Biochemist: A phenylalanine sits midway along a helix in this site on Prp, the ribosomal processing cysteine protease from Veillonellaceae. What are we starting with?

The target: MITVETWSKPEAFISKFRITGHAEAEDEQLGYDLVCASVSSIALTAAFGIKNVLHKQGVYKSDSGYLLVDLGKESDSYTEVIIQTMLNGLTEVQKQFPERIIMKNHRR

The starting design, a 71-residue minibinder: SPLSDEEKIAILINNARAALEAIRERVGDREGAARRLLEALERIAREAEGRSPEDVHEEIFRLLREVIEAQ

Structure prediction before any mutation:
């Protein structure tokens, strides 16, 4: 199970996202590894865009099956474009493998 | 229906390519950082024949993590 979490205040841009569980492997590996690999590529590319193209300061933690991006107050309309593009890509993967991805939106 | 290794590899590369192209189009790429990563992905695509999807994934993952974690 891959979990995609986002955090935003009401009426604010997404300031933080966390993706976990995208490194699980099975003996058969066909759909399972591809789903994990697809999520990894989409999410890491979003983090690259925020850090290396937009040059935003923040927390960038990555490991096997774990990615955290916490922008704090650095989020803006440009980071939102990248994050929403990421979420659209992850939703397309979820449509093909609905038992594999859960989305959680924390609006507080 | 099972996907071939070539189809899996194409999906892996295309996920990253599509996201990088969206970044360039929607937020810009004045320093060429996204362009250079796209060029690296195209090299991986050209050299992917005979490689496993797992090996290609690990190369893409390593590339992205190294760039993100550089300070």
């Amino acid at each position: 199970m891959i979990t995609v979490e986002t955090w935003s205040k009401p009426e604010a841009f997404i300031s933080k996202f966390r993706i976990t569980g995208h490194a699980e492997a099975e003996d058969e590996q066909l759909g399972y590894d591809l789903v994990c690999a697809s999520v990894s590529s989409i999410a890491l590319t979003a983090a690259f865009g925020i850090k290396n193209v937009l040059h935003k300061q923040g927390v960038y933690k990555s490991d096997s099956g774990y990615l955290l991006v916490d922008l704090g107050k650095e989020s803006d309309s440009y980071t939102e474009v990248i994050i929403q593009t990421m979420l659209n890509g992850l939703t397309e993967v979820q449509k093909q493998f609905p038992e594999r991805i859960i989305m959680k939106n924390h609006r507080r | 229906s099972p996907l071939s290794d070539e189809e899996k590899i194409a999906i892996l590369i295309n996920n990253a390519r599509a996201a990088l192209e969206a970044i360039r189009e929607r937020v810009g790429d004045r320093e060429g950082a996204a362009r250079r990563l796209l060029e690296a992905l195209e090299r991986i695509a050209r050299e992917a024949e005979g490689r496993s999807p797992e090996d290609v994934h690990e190369e893409i993952f390593r590339l992205l993590r190294e760039v993100i974690e550089a300070q």

Structural biologist: That is the target's Phe48, which the binder meets with its first, second and third helices. All structures and binding effects here are predictions and may be mistaken.

Biochemist: Each trial makes one replacement in the running best, initially the starting design. Is the binder worse after Arg26 to Leu?

Structural biologist: Yes, it is predicted to bind far worse. Arg26, on the first helix, lies against the target's Val81 and hydrogen-bonds to Thr85. Leucine keeps only the Val81 contact. The binder's Ile23 picks up the target's Gly49, but that apparently cannot repay the lost bond.

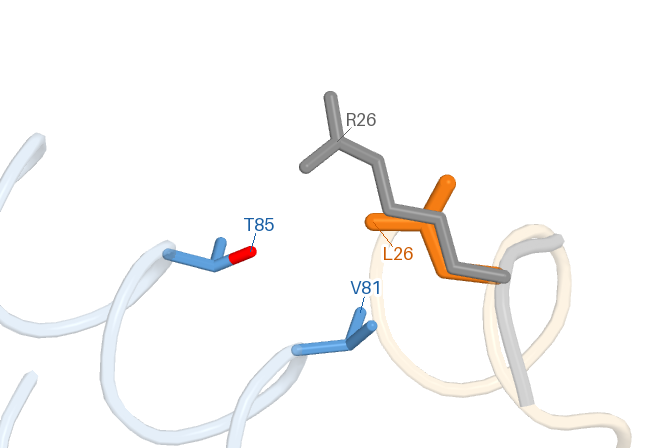
Arg26 to Leu near Val81 and Thr85, with the old side chain gray, the new one orange and target residues blue. Throughout, dashed lines are the polar contacts of just the one model drawn; only those that persist from model to model count as bonds in the text.

Biochemist: Would Ala33 to Leu mature affinity?

Structural biologist: No, predicted affinity erodes sharply. Ala33, on the second helix, only grazes the target's Phe48, Asn52 and Val53. With leucine there is no reliable model of the complex; perhaps the space suits only a small residue.

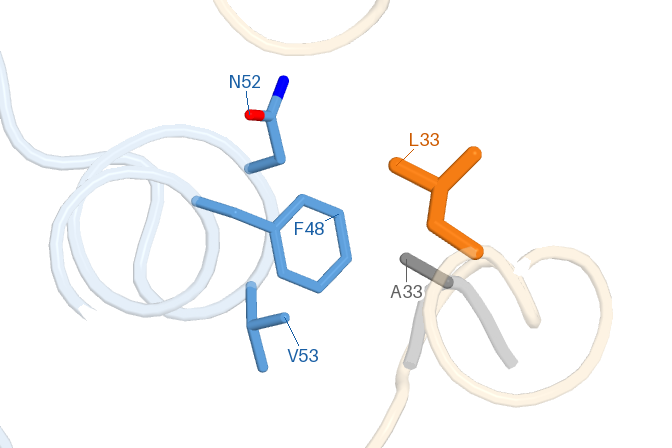
Ala33 to Leu near the target's Phe48, Asn52 and Val53.

Biochemist: Does the Lys8 to Phe variant retain less affinity?

Structural biologist: Yes, much less, as computed. Lys8, early in the first helix, rests on the target's Leu34. An aromatic ring might seem a natural partner for leucine, but the variant's placement is uncertain, and the contacts don't explain why.

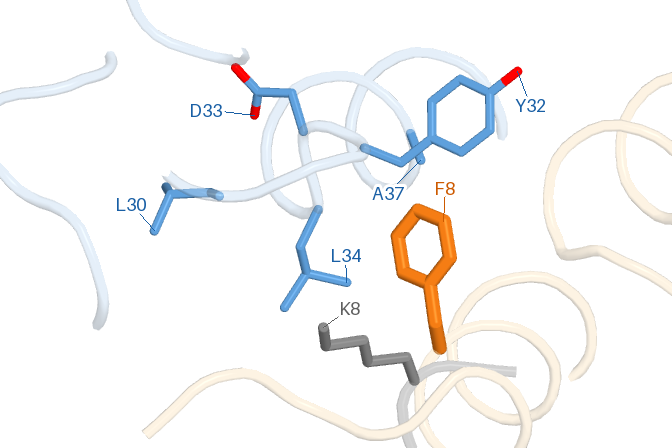
Lys8 to Phe near the target's Tyr32, Asp33 and Leu34.

Biochemist: Is Val27 to Ser predicted to give the better binder?

Structural biologist: No, a far worse one. Val27 ends the first helix, nestled among the target's Leu54, Tyr78, Val81 and Ile82. Serine yields no dependable pose, probably because it is too small and polar for that hydrophobic pocket.

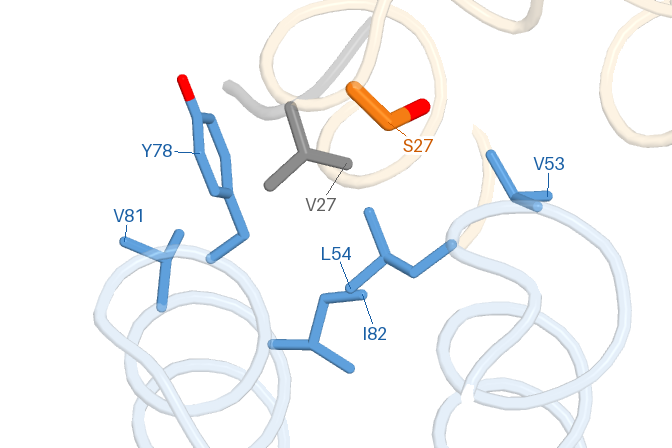
Val27 to Ser among the target's Leu54, Tyr78, Val81 and Ile82.

Biochemist: Is the Glu31 to Tyr variant a stronger binder?

Structural biologist: No, it is modelled as much weaker. Glu31, in a loop, hydrogen-bonds to the target's His55. Tyrosine leans on that histidine instead, and the binder's Arg65 leaves the target's Leu44. The large ring may fit poorly, though these contacts don't settle the cause.

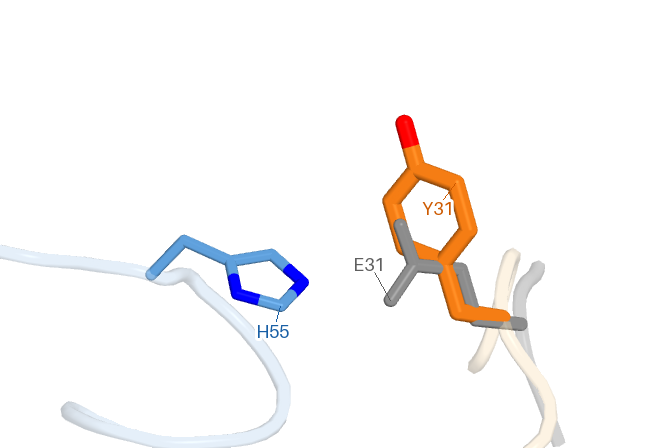
Glu31 to Tyr beside the target's His55.

Biochemist: Would Leu64 to Trp strengthen the grip?

Structural biologist: No, the predicted grip weakens greatly. Leu64, on the third helix, touches the target's Leu44. Tryptophan keeps that and adds packing and a hydrogen bond with Thr45. Elsewhere the binder gains contact with Tyr32 and His55, while its Arg65 loses Leu44. The extra contacts don't explain the decline; the bulk may strain the fit.

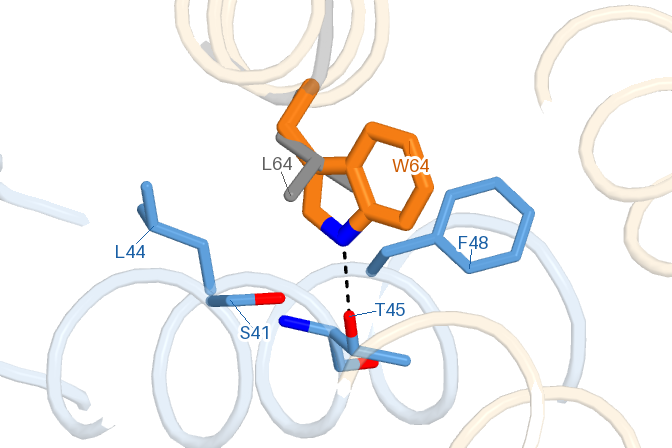
Leu64 to Trp near the target's Leu44, Thr45 and Phe48.

Biochemist: Is the binder worse after Arg65 to Lys?

Structural biologist: No, it is predicted to bind better, and this becomes the running best. Arg65, on the third helix, lies on the target's Leu44. Lysine gives that up and just brushes Ser62 and Asp63, while the binder's Ala33 settles against Phe48. A slimmer positive side chain may sit more easily near that aspartate, but the contacts offer no clear reason.

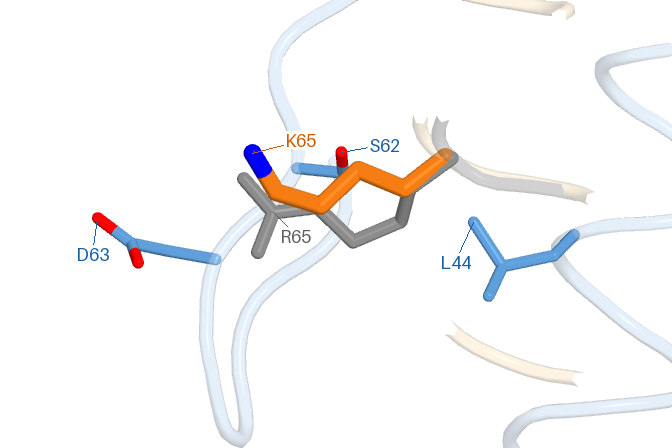
Arg65 to Lys near the target's Leu44, Ser62 and Asp63.

Biochemist: With Lys65 carried forward, would Glu31 to His mature affinity?

Structural biologist: No, computed affinity stays about flat, so glutamate remains. Like tyrosine, histidine trades the hydrogen bond to the target's His55 for packing. That bond therefore seems dispensable, and tyrosine's size may be what counts against it.

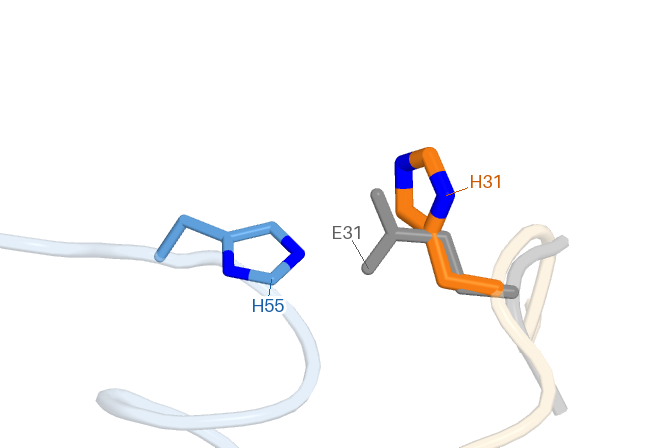
Glu31 to His beside the target's His55.

Biochemist: Does the Ala34 to Pro variant retain less affinity?

Structural biologist: Yes, far less is expected. Ala34, on the second helix, hardly reaches the target's Phe48 and Val53. Proline presses on Val53, as does the binder's Arg30, but Val27 loses the target's Val81. Proline lacks the backbone NH used in helical hydrogen bonding, so it may distort this segment.

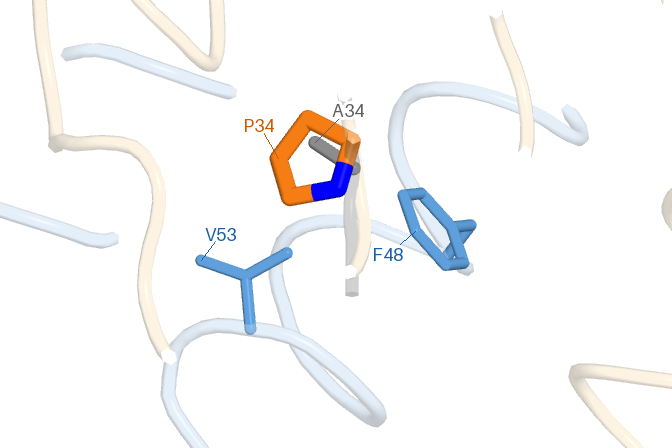
Ala34 to Pro near the target's Phe48 and Val53.

Biochemist: Is Glu69 to Asn predicted to give the better binder?

Structural biologist: No, it is predicted far worse. Glu69, ending the third helix, hydrogen-bonds to Ser62 on a target strand. Asparagine only skims Lys51, Tyr60 and Ser62. Shorter and uncharged, it probably cannot reach to make that bond.

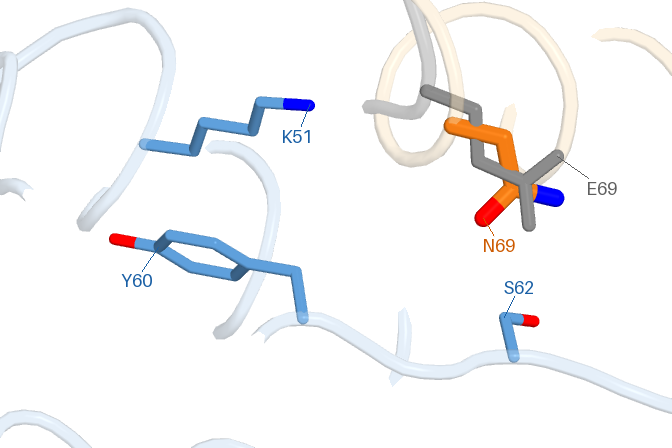
Glu69 to Asn near the target's Lys51, Tyr60 and Ser62.

Biochemist: Is the Val27 to Ala variant stronger?

Structural biologist: No, much weaker by prediction, and without a trustworthy pose. Alanine is nonpolar, so serine's polarity is unlikely to be the whole story. Both lack the branched bulk with which valine fills the target's pocket.

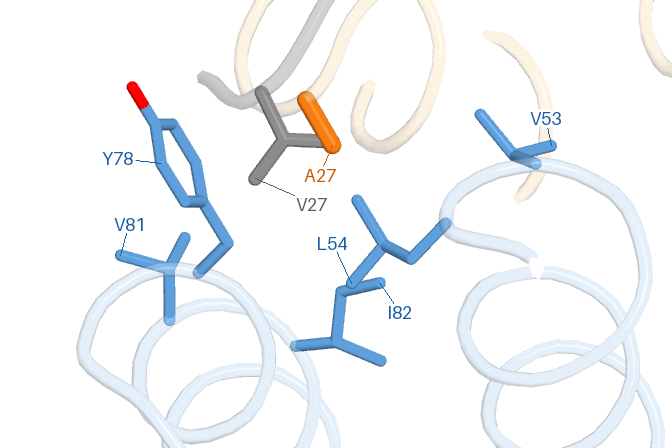
Val27 to Ala among the target's Leu54, Tyr78, Val81 and Ile82.

Biochemist: Would Asp29 to His strengthen the grip?

Structural biologist: No, the modelled grip is far weaker. Asp29, in the loop after the first helix, scarcely meets the target's Val53, yet the histidine variant cannot be placed with confidence. So faint a contact doesn't explain that; aspartate may help shape the binder's own turn.

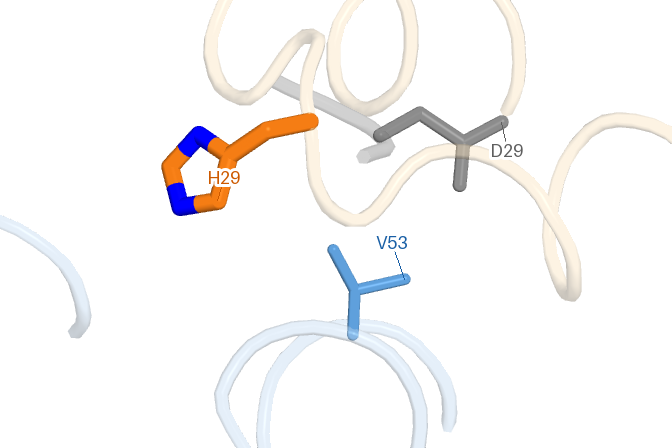
Asp29 to His near the target's Val53, with the variant laid onto the earlier design's pose.

Biochemist: Is the binder worse after Ala16 to Ile?

Structural biologist: No, predicted binding improves, making this the running best. Ala16, on the first helix, lies at the fringe of the target's Thr45, whereas isoleucine sits against Ser41. The binder's Lys8 gains Tyr32, its Leu64 gains Phe48, and its Lys65 hydrogen-bonds to the Ser62 backbone, though its Ala33 leaves Phe48. Isoleucine plausibly fills a gap and reseats the helices.

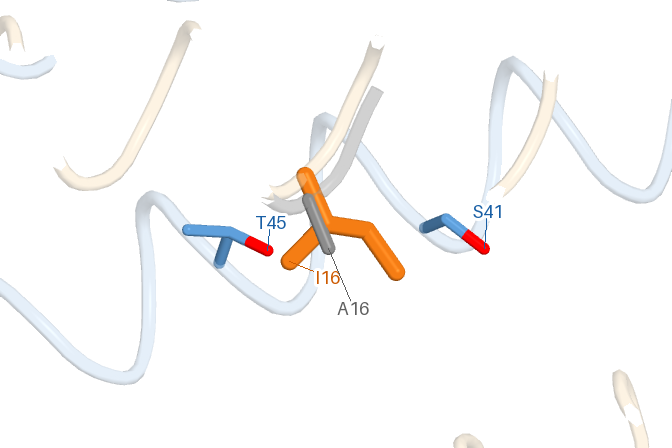
Ala16 to Ile near the target's Ser41 and Thr45.

Biochemist: With both Ile16 and Lys65 in place, would Ala33 to Leu mature affinity?

Structural biologist: No, predicted affinity again falls steeply. This time leucine is seen against the target's Phe48 and Asn52, which alanine only grazes. But the binder's Lys8, Ile23 and Phe61 lose the target's Tyr32, Thr45 and Asp63, respectively. That suggests leucine acts as a wedge, lifting other parts away.

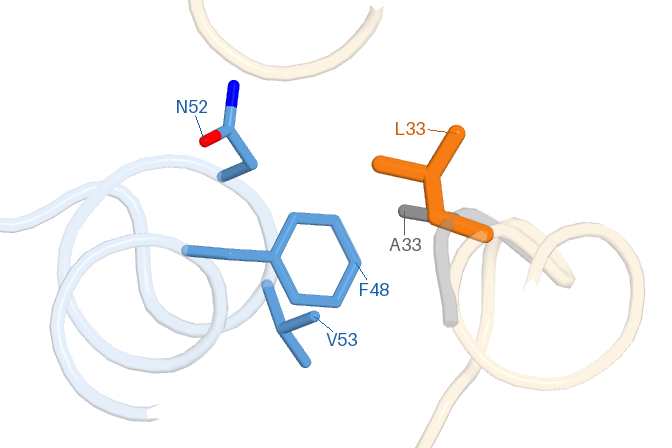
Ala33 to Leu in the Ile16, Lys65 design, near the target's Phe48, Asn52 and Val53.

Biochemist: Does the Asp29 to Arg variant retain less affinity?

Structural biologist: Yes, far less in the prediction, with no convincing pose. The faint contact with the target's Val53 again explains little. Arginine and histidine both add size and remove a negative charge, and either change could upset the loop.

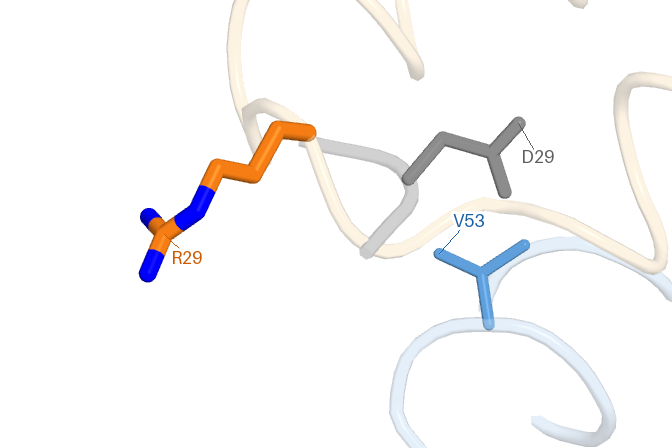
Asp29 to Arg near the target's Val53, with the variant laid onto the earlier design's pose.

Biochemist: Is Ile23 to Ala predicted to give the better binder?

Structural biologist: No, a much worse one. Ile23, on the first helix, bridges the target's Thr45, Val53 and Ile82. Alanine leaves the pose unresolved, presumably because a methyl group cannot span them.

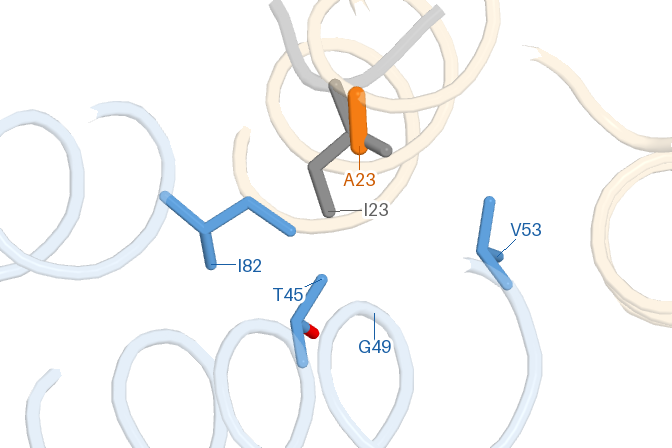
Ile23 to Ala near the target's Thr45, Gly49, Val53 and Ile82.

Biochemist: Which design is best overall?

Structural biologist: The one with Arg65 to Lys and Ala16 to Ile. It is predicted to bind far better than the start, with a confidently modelled interface.

Its sequence: SPLSDEEKIAILINNIRAALEAIRERVGDREGAARRLLEALERIAREAEGRSPEDVHEEIFRLLKEVIEAQ

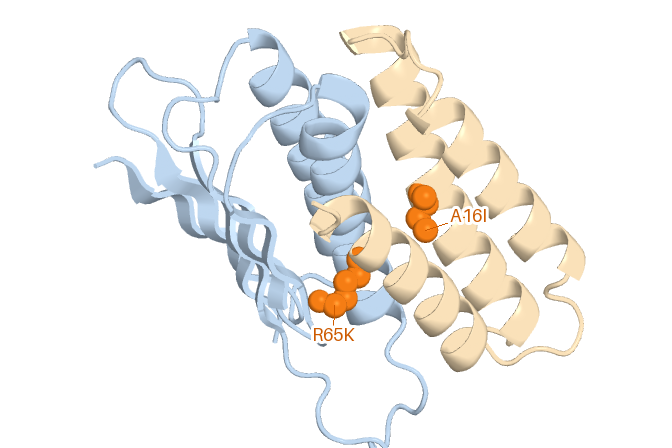
The final complex, target pale blue and binder pale orange, with side chains that differ from the start as orange spheres.

Biochemist: What does this target want from a binder?

Structural biologist: The predictions favor branched hydrophobic residues along the binder's first helix: Ile16 against the target's Ser41, Ile23 across Thr45, Val53 and Ile82, and Val27 in the pocket by Leu54 and Tyr78. The binder's Leu20, Leu37, Leu64, Val67 and Ile68 surround the target's Phe48, though of these only Leu64 is tested.

Around that core, they favor long polar side chains: the binder's Arg26 reaching the target's Thr85, and its Lys65 and Glu69 reaching Ser62. Binder position 31 accepts glutamate or histidine beside the target's His55.

They disfavor shrinking binder positions 23 or 27, shortening 26 or 69, and placing large aromatics at 8, 31 or 64. They also favor keeping Asp29, Ala33 and Ala34, despite how little those touch the target. Added bulk appears to pay only where there is room for it.